Side-chain edits in a nanobody designed against a GCN5-related N-acetyltransferase

The target is a GCN5-related N-acetyltransferase from Actinomycetes: MADRARLLSRYRELVLDELPRQARAEGWVVTADHCFGRIVLDHAVQARWYDVLDRRRSPAFAQLDDDRLAAAVALAERIAAEGDPLLRELDAQSLAWRGKRAGGRARPA

The starting nanobody, numbered sequentially like the target, is: QLQLVESGGGLVQAGGSMRLSCAASRNVLGWVLGWHRQAPGKQRELVAKIIAILTNYADSVKGRFTISRDNTKNTVYLQMNSLKVEDTAVYYCAAFDILGLKTYWGQGTQVTVSS

Here is the predicted structure of the unmutated complex.
């Protein structure tokens, strides 16, 4: 479908090129394309994406259904517009899905 | 907090057209925006939704209704053509925050299609 092809192309532009470039220029909390991929994919599936998508099938974002792919693209656009403050929140949540102490750790009892 | 305000409803003859608008009180880029409707005695049902450029419609409205958005105005629209008496309902704007997993609703606007 033409919409899916445009979404895939837009995802690549944002996640693999535009966001890393902007992040390096502005000194954001993460700057590597795989970090943006991690963040965007985790939020698109609301979990560690390795647990939902097949990491052995490249590229991972092409495994998203149309709704999830559109959400990933919209989230990437939102990061580009709002910058590091939003990115820090998203990164923290992504890390929390991957470890029991990251992002959302409760205080020691 | 997000407030959604619908407008554009009213009375229309069958076969006619109507456009609903929903203004969000803040930036909703990256959100799922949509329209639901509830006819008397029935459950609220999804009519149409949009995220980025992707749109989806209930089968009962495909080809007659078009959802669109204007990101500069934080507004989502529902163009309703070839209206039928069965389209009579209260129409609700909805915005789903995929980050917060929360749906915000407008107060609704009545659409009445007379035969």
């Amino acid at each position: 479908m033409a919409d899916r092809a445009r979404l895939l192309s837009r995802y690549r532009e944002l996640v693999l090129d535009e966001l890393p470039r902007q992040a390096r220029a502005e000194g954001w909390v993460v700057t590597a394309d795989h970090c943006f991929g991690r963040i965007v994919l985790d939020h698109a599936v609301q979990a560690r994406w390795y647990d939902v998508l097949d990491r052995r099938r490249s590229p991972a974002f092409a495994q998203l259904d149309d709704d999830r792919l559109a959400a990933a693209v919209a989230l990437a656009e939102r990061i580009a517009a709002e910058g590091d403050p939003l990115l820090r929140e998203l990164d923290a949540q992504s890390l929390a899905w991957r470890g029991k102490r990251a992002g959302g750790r409760a205080r020691p009892a | 907090q997000l407030q959604l305000v619908e407008s554009g409803g009213g009375l229309v003859q069958a076969g006619g057209s109507m456009r609903l608008s929903c203004a969000a009180s803040r930036n909703v880029l990256g959100w799922v925006l949509g329209w639901h409707r509830q006819a008397p005695g029935k459950q609220r049902e999804l009519v149409a939704k949009i995220i980025a450029i992707l749109t989806n419609y209930a089968d009962s409205v495909k080809g007659r209704f078009t959802i669109s958005r204007d990101n500069t105005k934080n507004t989502v629209y529902l163009q309703m053509n070839s209206l039928k008496v069965e389209d009579t309902a209260v129409y609700y704007c909805a915005a789903f925050d995929i980050l917060g997993l929360k749906t915000y609703w407008g107060q609704g606007t009545q659409v009445t299609v007379s035969s």

All structures and binding effects here are predicted from computed interfaces rather than measured.

Round 1 changes Leu101 to Ile in the binder's CDR3. According to the structural model, binding is about the same as for the template, the best design so far. Leucine rests against target Gln46, whereas isoleucine finds no lasting partner, which suggests that this contact matters little. Leu101 stays.

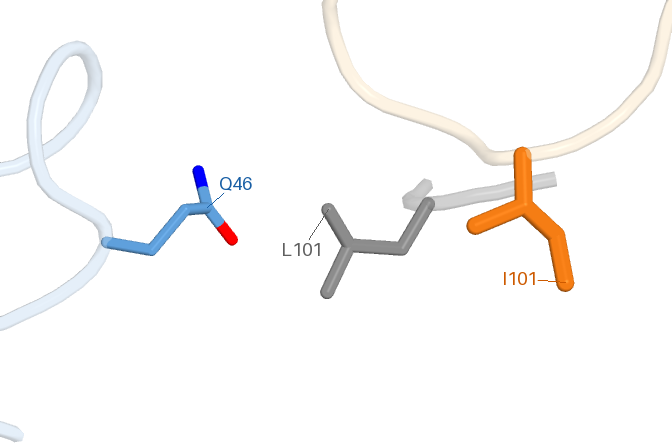
Leu101 to Ile beside target Gln46, with the old side chain gray, the new one orange and target residues blue. Only one of the repeated predictions is pictured each time, with dashes for its possible hydrogen bonds; the text follows the consensus of the predictions, so the two can differ.

With Ile51 to Thr in CDR2, the binder of round 2 is predicted to hold the target less firmly. Isoleucine covers target Ala70, Ala71 and Ala74, a nonpolar helical patch that probably suits the smaller, more polar threonine less well. The variant cannot be placed reliably, and Ile51 stays.

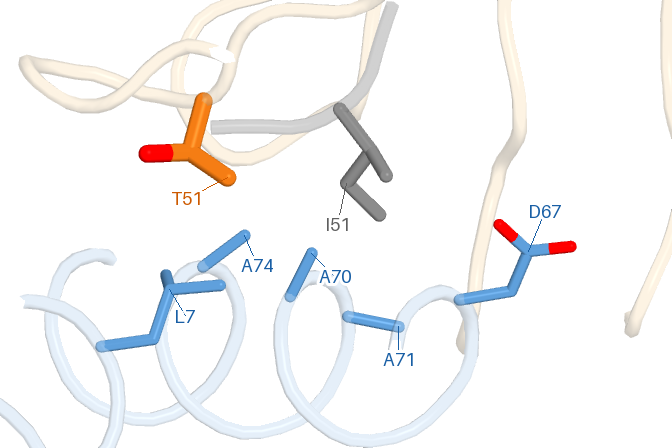
Ile51 to Thr, with target Leu7, Asp67, Ala70, Ala71 and Ala74.

In round 3, one would expect the Ile51 to Asn variant to bind more weakly than the template. Its placement is also uncertain, but the target's alanine methyl groups would offer an amide no hydrogen bonds in exchange for lost water. The edit is dropped.

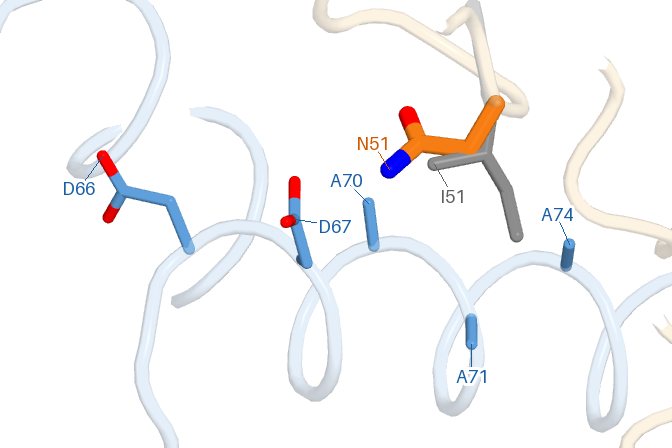
Ile51 to Asn, with target Asp66, Asp67, Ala70, Ala71 and Ala74.

Round 4 changes Ile53 to Arg in CDR2. Computationally, this binder compares unfavorably with the template and is set aside. Isoleucine lies against target Arg6 and Leu7. Arginine may be repelled by the former and suit the latter poorly, although no dependable structure shows this.

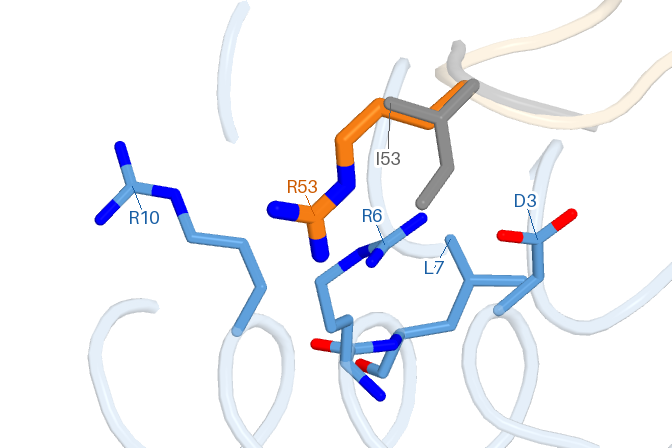
Ile53 to Arg, overlaid on the template's pose, with target Asp3, Arg6, Leu7 and Arg10.

In round 5, according to the model, Lys49 to Asp in CDR2 decreases binding. Lysine forms a salt bridge with target Asp67, so reversing the charge plausibly turns attraction into repulsion. The variant's own contacts are unresolved, and Lys49 stays.

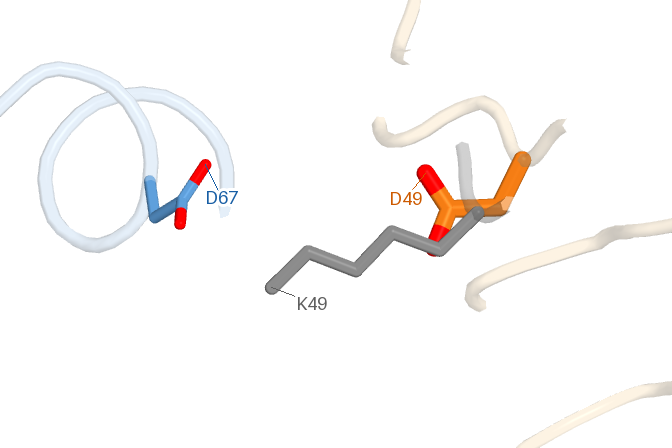
Lys49 to Asp, with target Asp67.

With Leu99 to Asn in CDR3, the binder of round 6 is predicted to hold the target far less firmly. Leucine nestles among target His43, Leu75 and Leu90, while the variant has no well-defined binding position. A polar amide presumably cannot replace that hydrophobic packing, and the edit is dropped.

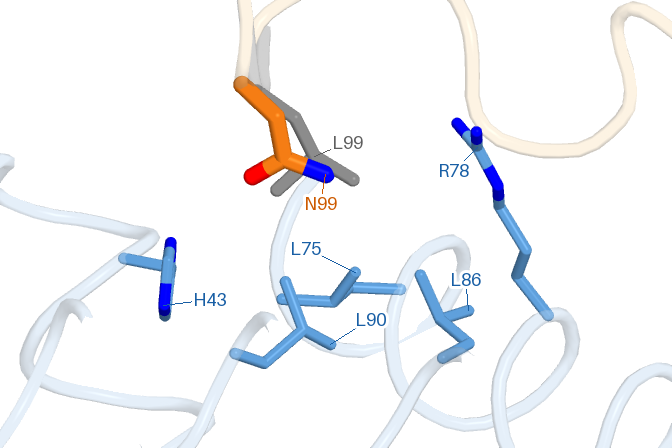
Leu99 to Asn, overlaid on the template's pose, with target His43, Leu75, Arg78, Leu86 and Leu90.

Round 7 changes Asn56 to Leu in CDR2, and one would expect weaker binding. Asparagine only grazes target Asp67, and the variant's geometry is uncertain, so the contacts explain little. A polar group may simply be the better neighbor for a carboxylate. Asn56 stays.

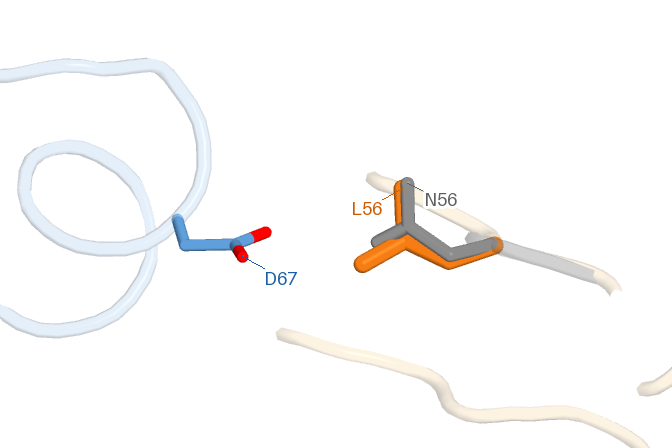
Asn56 to Leu, overlaid on the template's pose, with target Asp67.

Round 8 changes Leu29 to Val in CDR1. Computationally, this variant binds far more favorably and becomes the template. Leucine merely brushes target Glu77 and Arg78, whereas valine settles against Glu77 and Ala81. Elsewhere, binder Leu54 trades target Asp67 for Asp3. A side chain that branches at its beta carbon, close to the backbone, may fit this helix better.

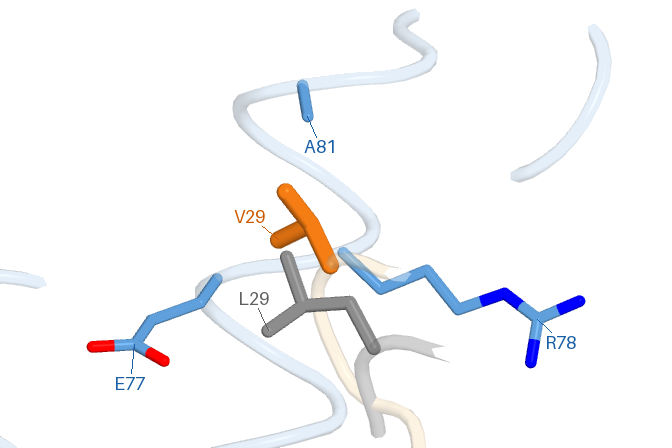
Leu29 to Val, with target Glu77, Arg78 and Ala81.

In round 9, the model indicates that Gly30 to Glu in CDR1 greatly decreases binding. Glycine sits just within reach of target Ala74 and Arg78. The variant yields no trustworthy arrangement, but there may be little room for a side chain, or the loop may need glycine's flexibility. Gly30 stays.

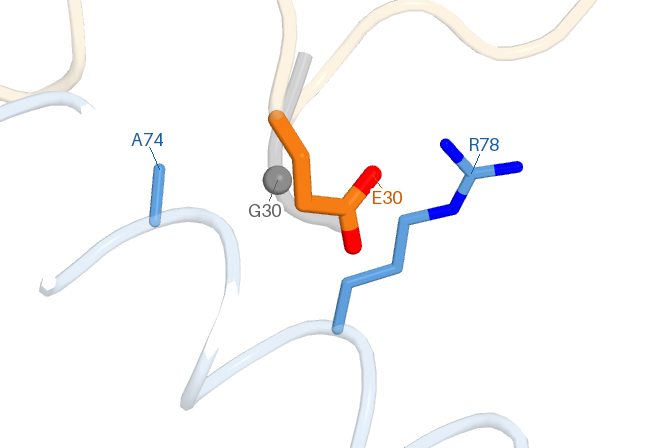
Gly30 to Glu, with target Ala74 and Arg78.

With Asp97 to Asn in CDR3, the binder of round 10 is predicted to hold the target far less firmly. The salt bridge to target Arg78 becomes a hydrogen bond, while binder Ile51 loses target Ala71 and binder Leu99 loses target Arg78. Since aspartate and asparagine are nearly the same shape, the missing charge is the likely cause. The edit is dropped.

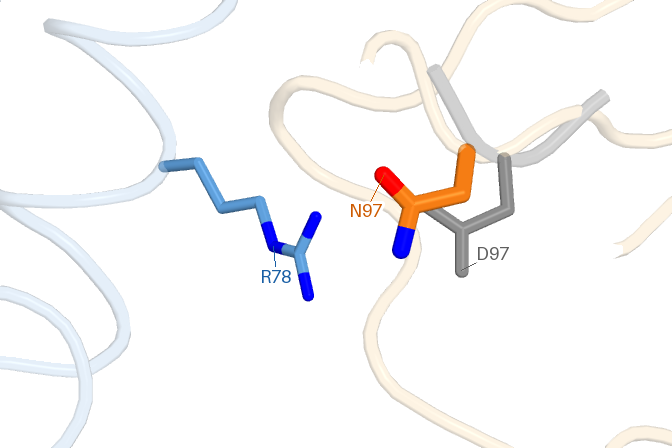
Asp97 to Asn, with target Arg78.

In round 11, one would expect the Asp97 to Ser variant to bind far more weakly than the template. Serine also hydrogen-bonds to target Arg78. Binder Ile98 gains target Ala71, and binder Leu99 exchanges target Arg78 for His43, yet these contacts apparently cannot replace the ion pair. Asp97 stays.

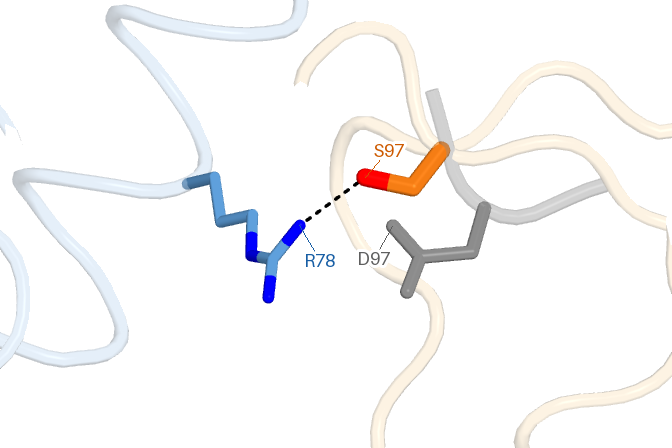
Asp97 to Ser, with target Arg78.

Round 12 changes Leu99 to Ile. Computationally, the variant binds more favorably and becomes the template. Isoleucine keeps leucine's contacts with target Leu75, Arg78 and Leu90 and adds Leu86, suggesting a better fit to this hydrophobic cluster. A new salt bridge from binder Arg26 to target Glu82 may also help, although binder Ile51 loses target Ala71.

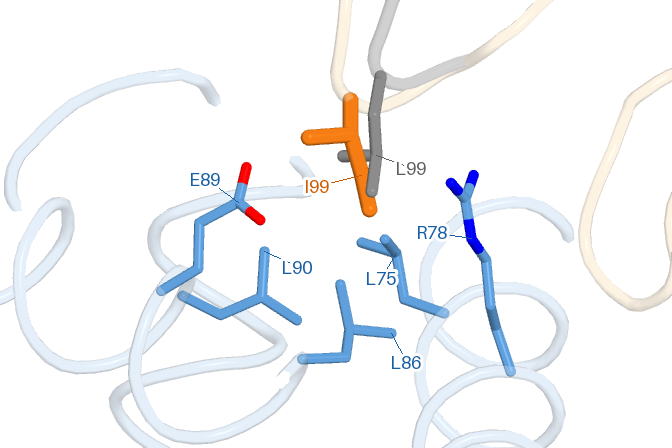
Leu99 to Ile, with target Leu75, Arg78, Leu86, Glu89 and Leu90.

In round 13, according to the model, Lys102 to Arg in CDR3 leaves binding essentially unaffected. The charge is preserved, and neither side chain engages the target consistently. Lys102 stays.

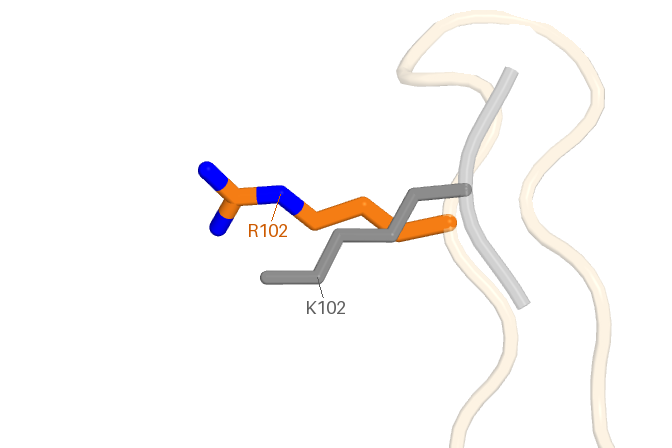
Lys102 to Arg, with no target residue near enough to draw.

With Ile53 to Tyr, the binder of round 14 is predicted to hold the target less firmly. Tyrosine retains target Arg6 and Leu7 and reaches Arg10. Binder Ile51 gains target Ala71 and Ala74, while binder Ala52 loses Ala74. Like arginine, tyrosine may be too large for CDR2 to sit comfortably, despite the added contacts. Ile53 stays.

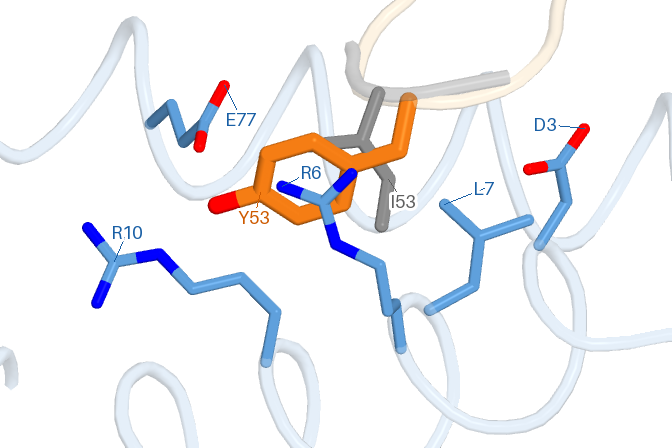
Ile53 to Tyr, with target Asp3, Arg6, Leu7, Arg10 and Glu77.

Round 15 changes Trp31 to Tyr in CDR1, and one would expect it to bind about as tightly as the template. Either ring lies against target Arg78, as aromatic groups often do with arginine. Binder Arg26 loses its bridge to target Glu82 but escapes the like charge of Arg78. Binder Val29 loses target Ala81, while binder Leu101 gains target Gln46. These shifts may cancel, and Trp31 stays.

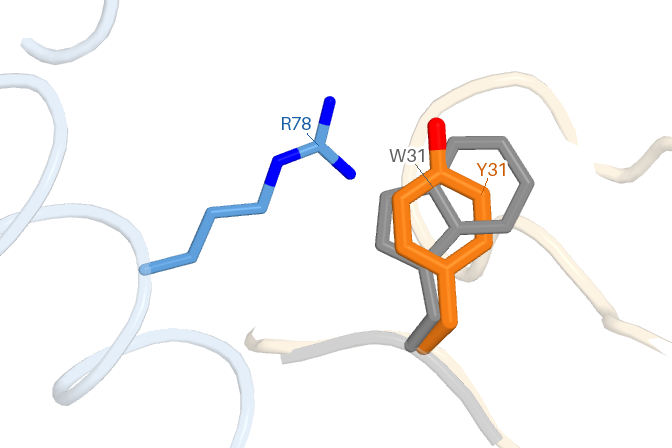
Trp31 to Tyr, with target Arg78.

Round 16 changes Gly30 to Phe. Computationally, this binder compares very unfavorably with the template. Where glycine skims target Ala74 and Arg78, the ring presses on Glu77, Arg78 and Ala81. Binder Val29 loses target Glu77 and Ala81, and binder Arg26 loses its salt bridge. New contacts from binder Ile51 and Asn56 to target Asp67, and from binder Leu101 to target Gln46, do not compensate. As with glutamate, a large side chain seems to disturb CDR1, and Gly30 stays.

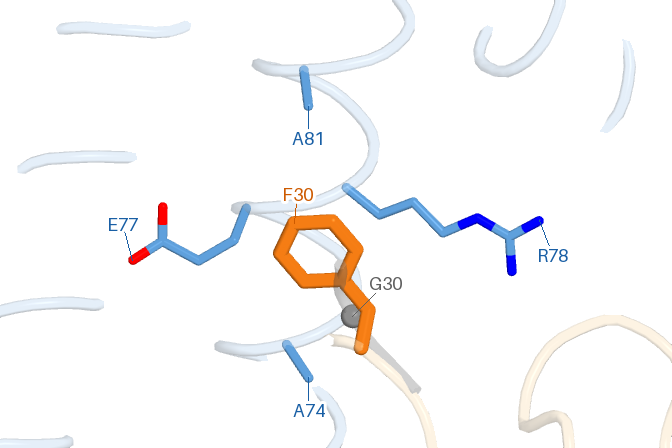
Gly30 to Phe, with target Ala74, Glu77, Arg78 and Ala81.

Round 17 repeats Ile51 to Asn on the current template, where the model indicates greatly decreased binding. Both residues touch target Ala70, so the penalty probably reflects polarity against a nonpolar surface, as in the earlier edits here. Ile51 stays.

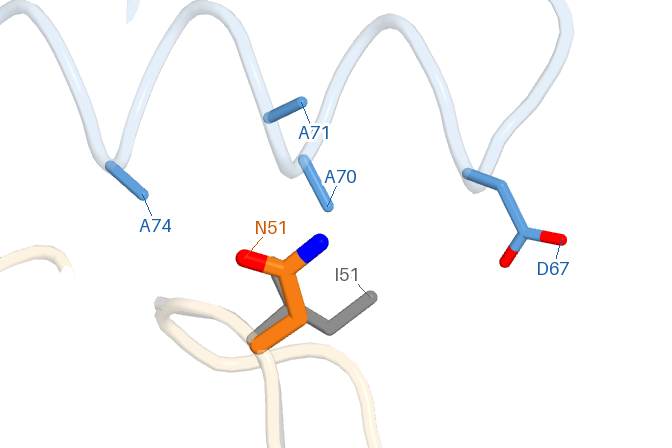
Ile51 to Asn, with target Asp67, Ala70, Ala71 and Ala74.

With Gly100 to Pro in CDR3, the binder of round 18 is predicted to hold the target more firmly and becomes the template. Neither residue makes lasting contact, so proline may act indirectly by restraining the loop. Binder Ile99 trades target Leu75 and Arg78 for Glu89, binder Ile51 regains target Ala71, binder Asn56 hydrogen-bonds to target Asp67, and binder Val29 loses target Glu77.

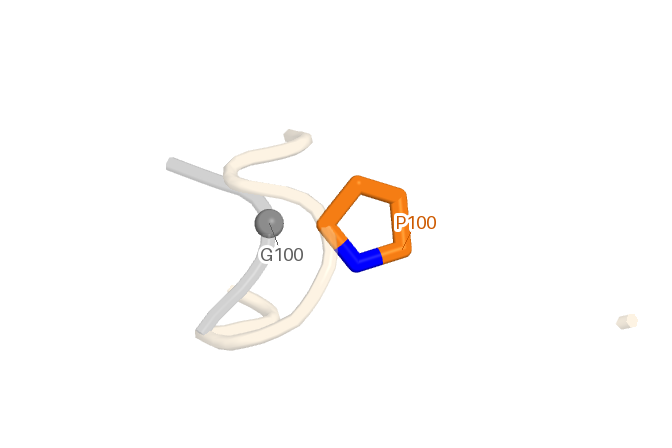
Gly100 to Pro, with no target residue near enough to draw.

In round 19, one would expect the Val29 to Ile variant to bind about as tightly as the template. Isoleucine keeps target Ala81 and adds Glu77 without evident benefit. It shares valine's beta branch, which may matter more here than size. Val29 stays.

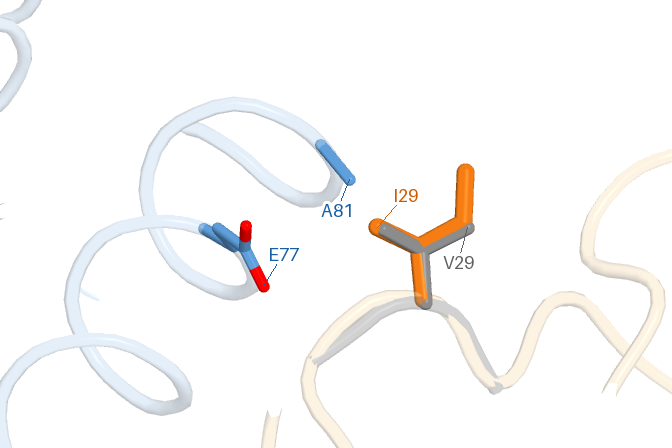
Val29 to Ile, with target Glu77 and Ala81.

The best design overall carries Leu29 to Val, Leu99 to Ile and Gly100 to Pro. It has a confidently modelled interface and is predicted to bind far better than the start.

Its sequence is: QLQLVESGGGLVQAGGSMRLSCAASRNVVGWVLGWHRQAPGKQRELVAKIIAILTNYADSVKGRFTISRDNTKNTVYLQMNSLKVEDTAVYYCAAFDIIPLKTYWGQGTQVTVSS

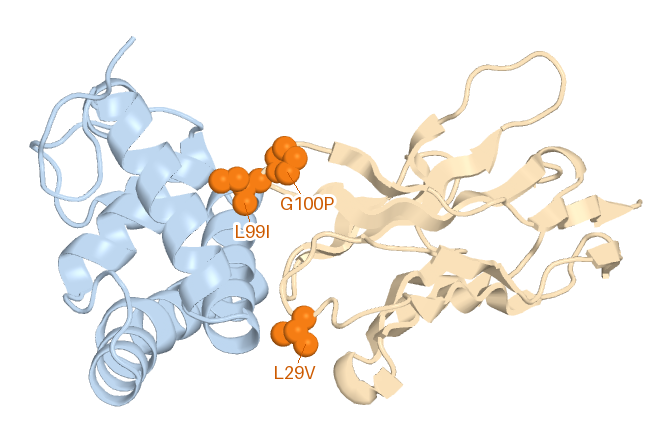
The final complex, with the target pale blue, the binder pale orange and side chains that differ from the start as orange spheres.

Against this target, the predictions favor branched hydrophobic side chains on the helices, together with a negative charge facing target Arg78. Binder Asp97 supplies that charge, and neutral hydrogen bonding is a poor substitute. The favored packing residues are valine or isoleucine at binder position 29 against target Ala81, and isoleucine at 51 by target Ala70 and Ala71, at 53 by target Arg6 and Leu7, and at 99 by target Leu90.

Elsewhere in the binder, they favor glycine at 30, tryptophan or tyrosine at 31, asparagine at 56 and proline at 100. Lysine is preferred to aspartate at 49, although its salt bridge is absent from the final model, and conservative edits at 101 and 102 matter little. The predictions argue against polar residues at 51 and 99, large ones at 30 and 53, and removing the charge at 97.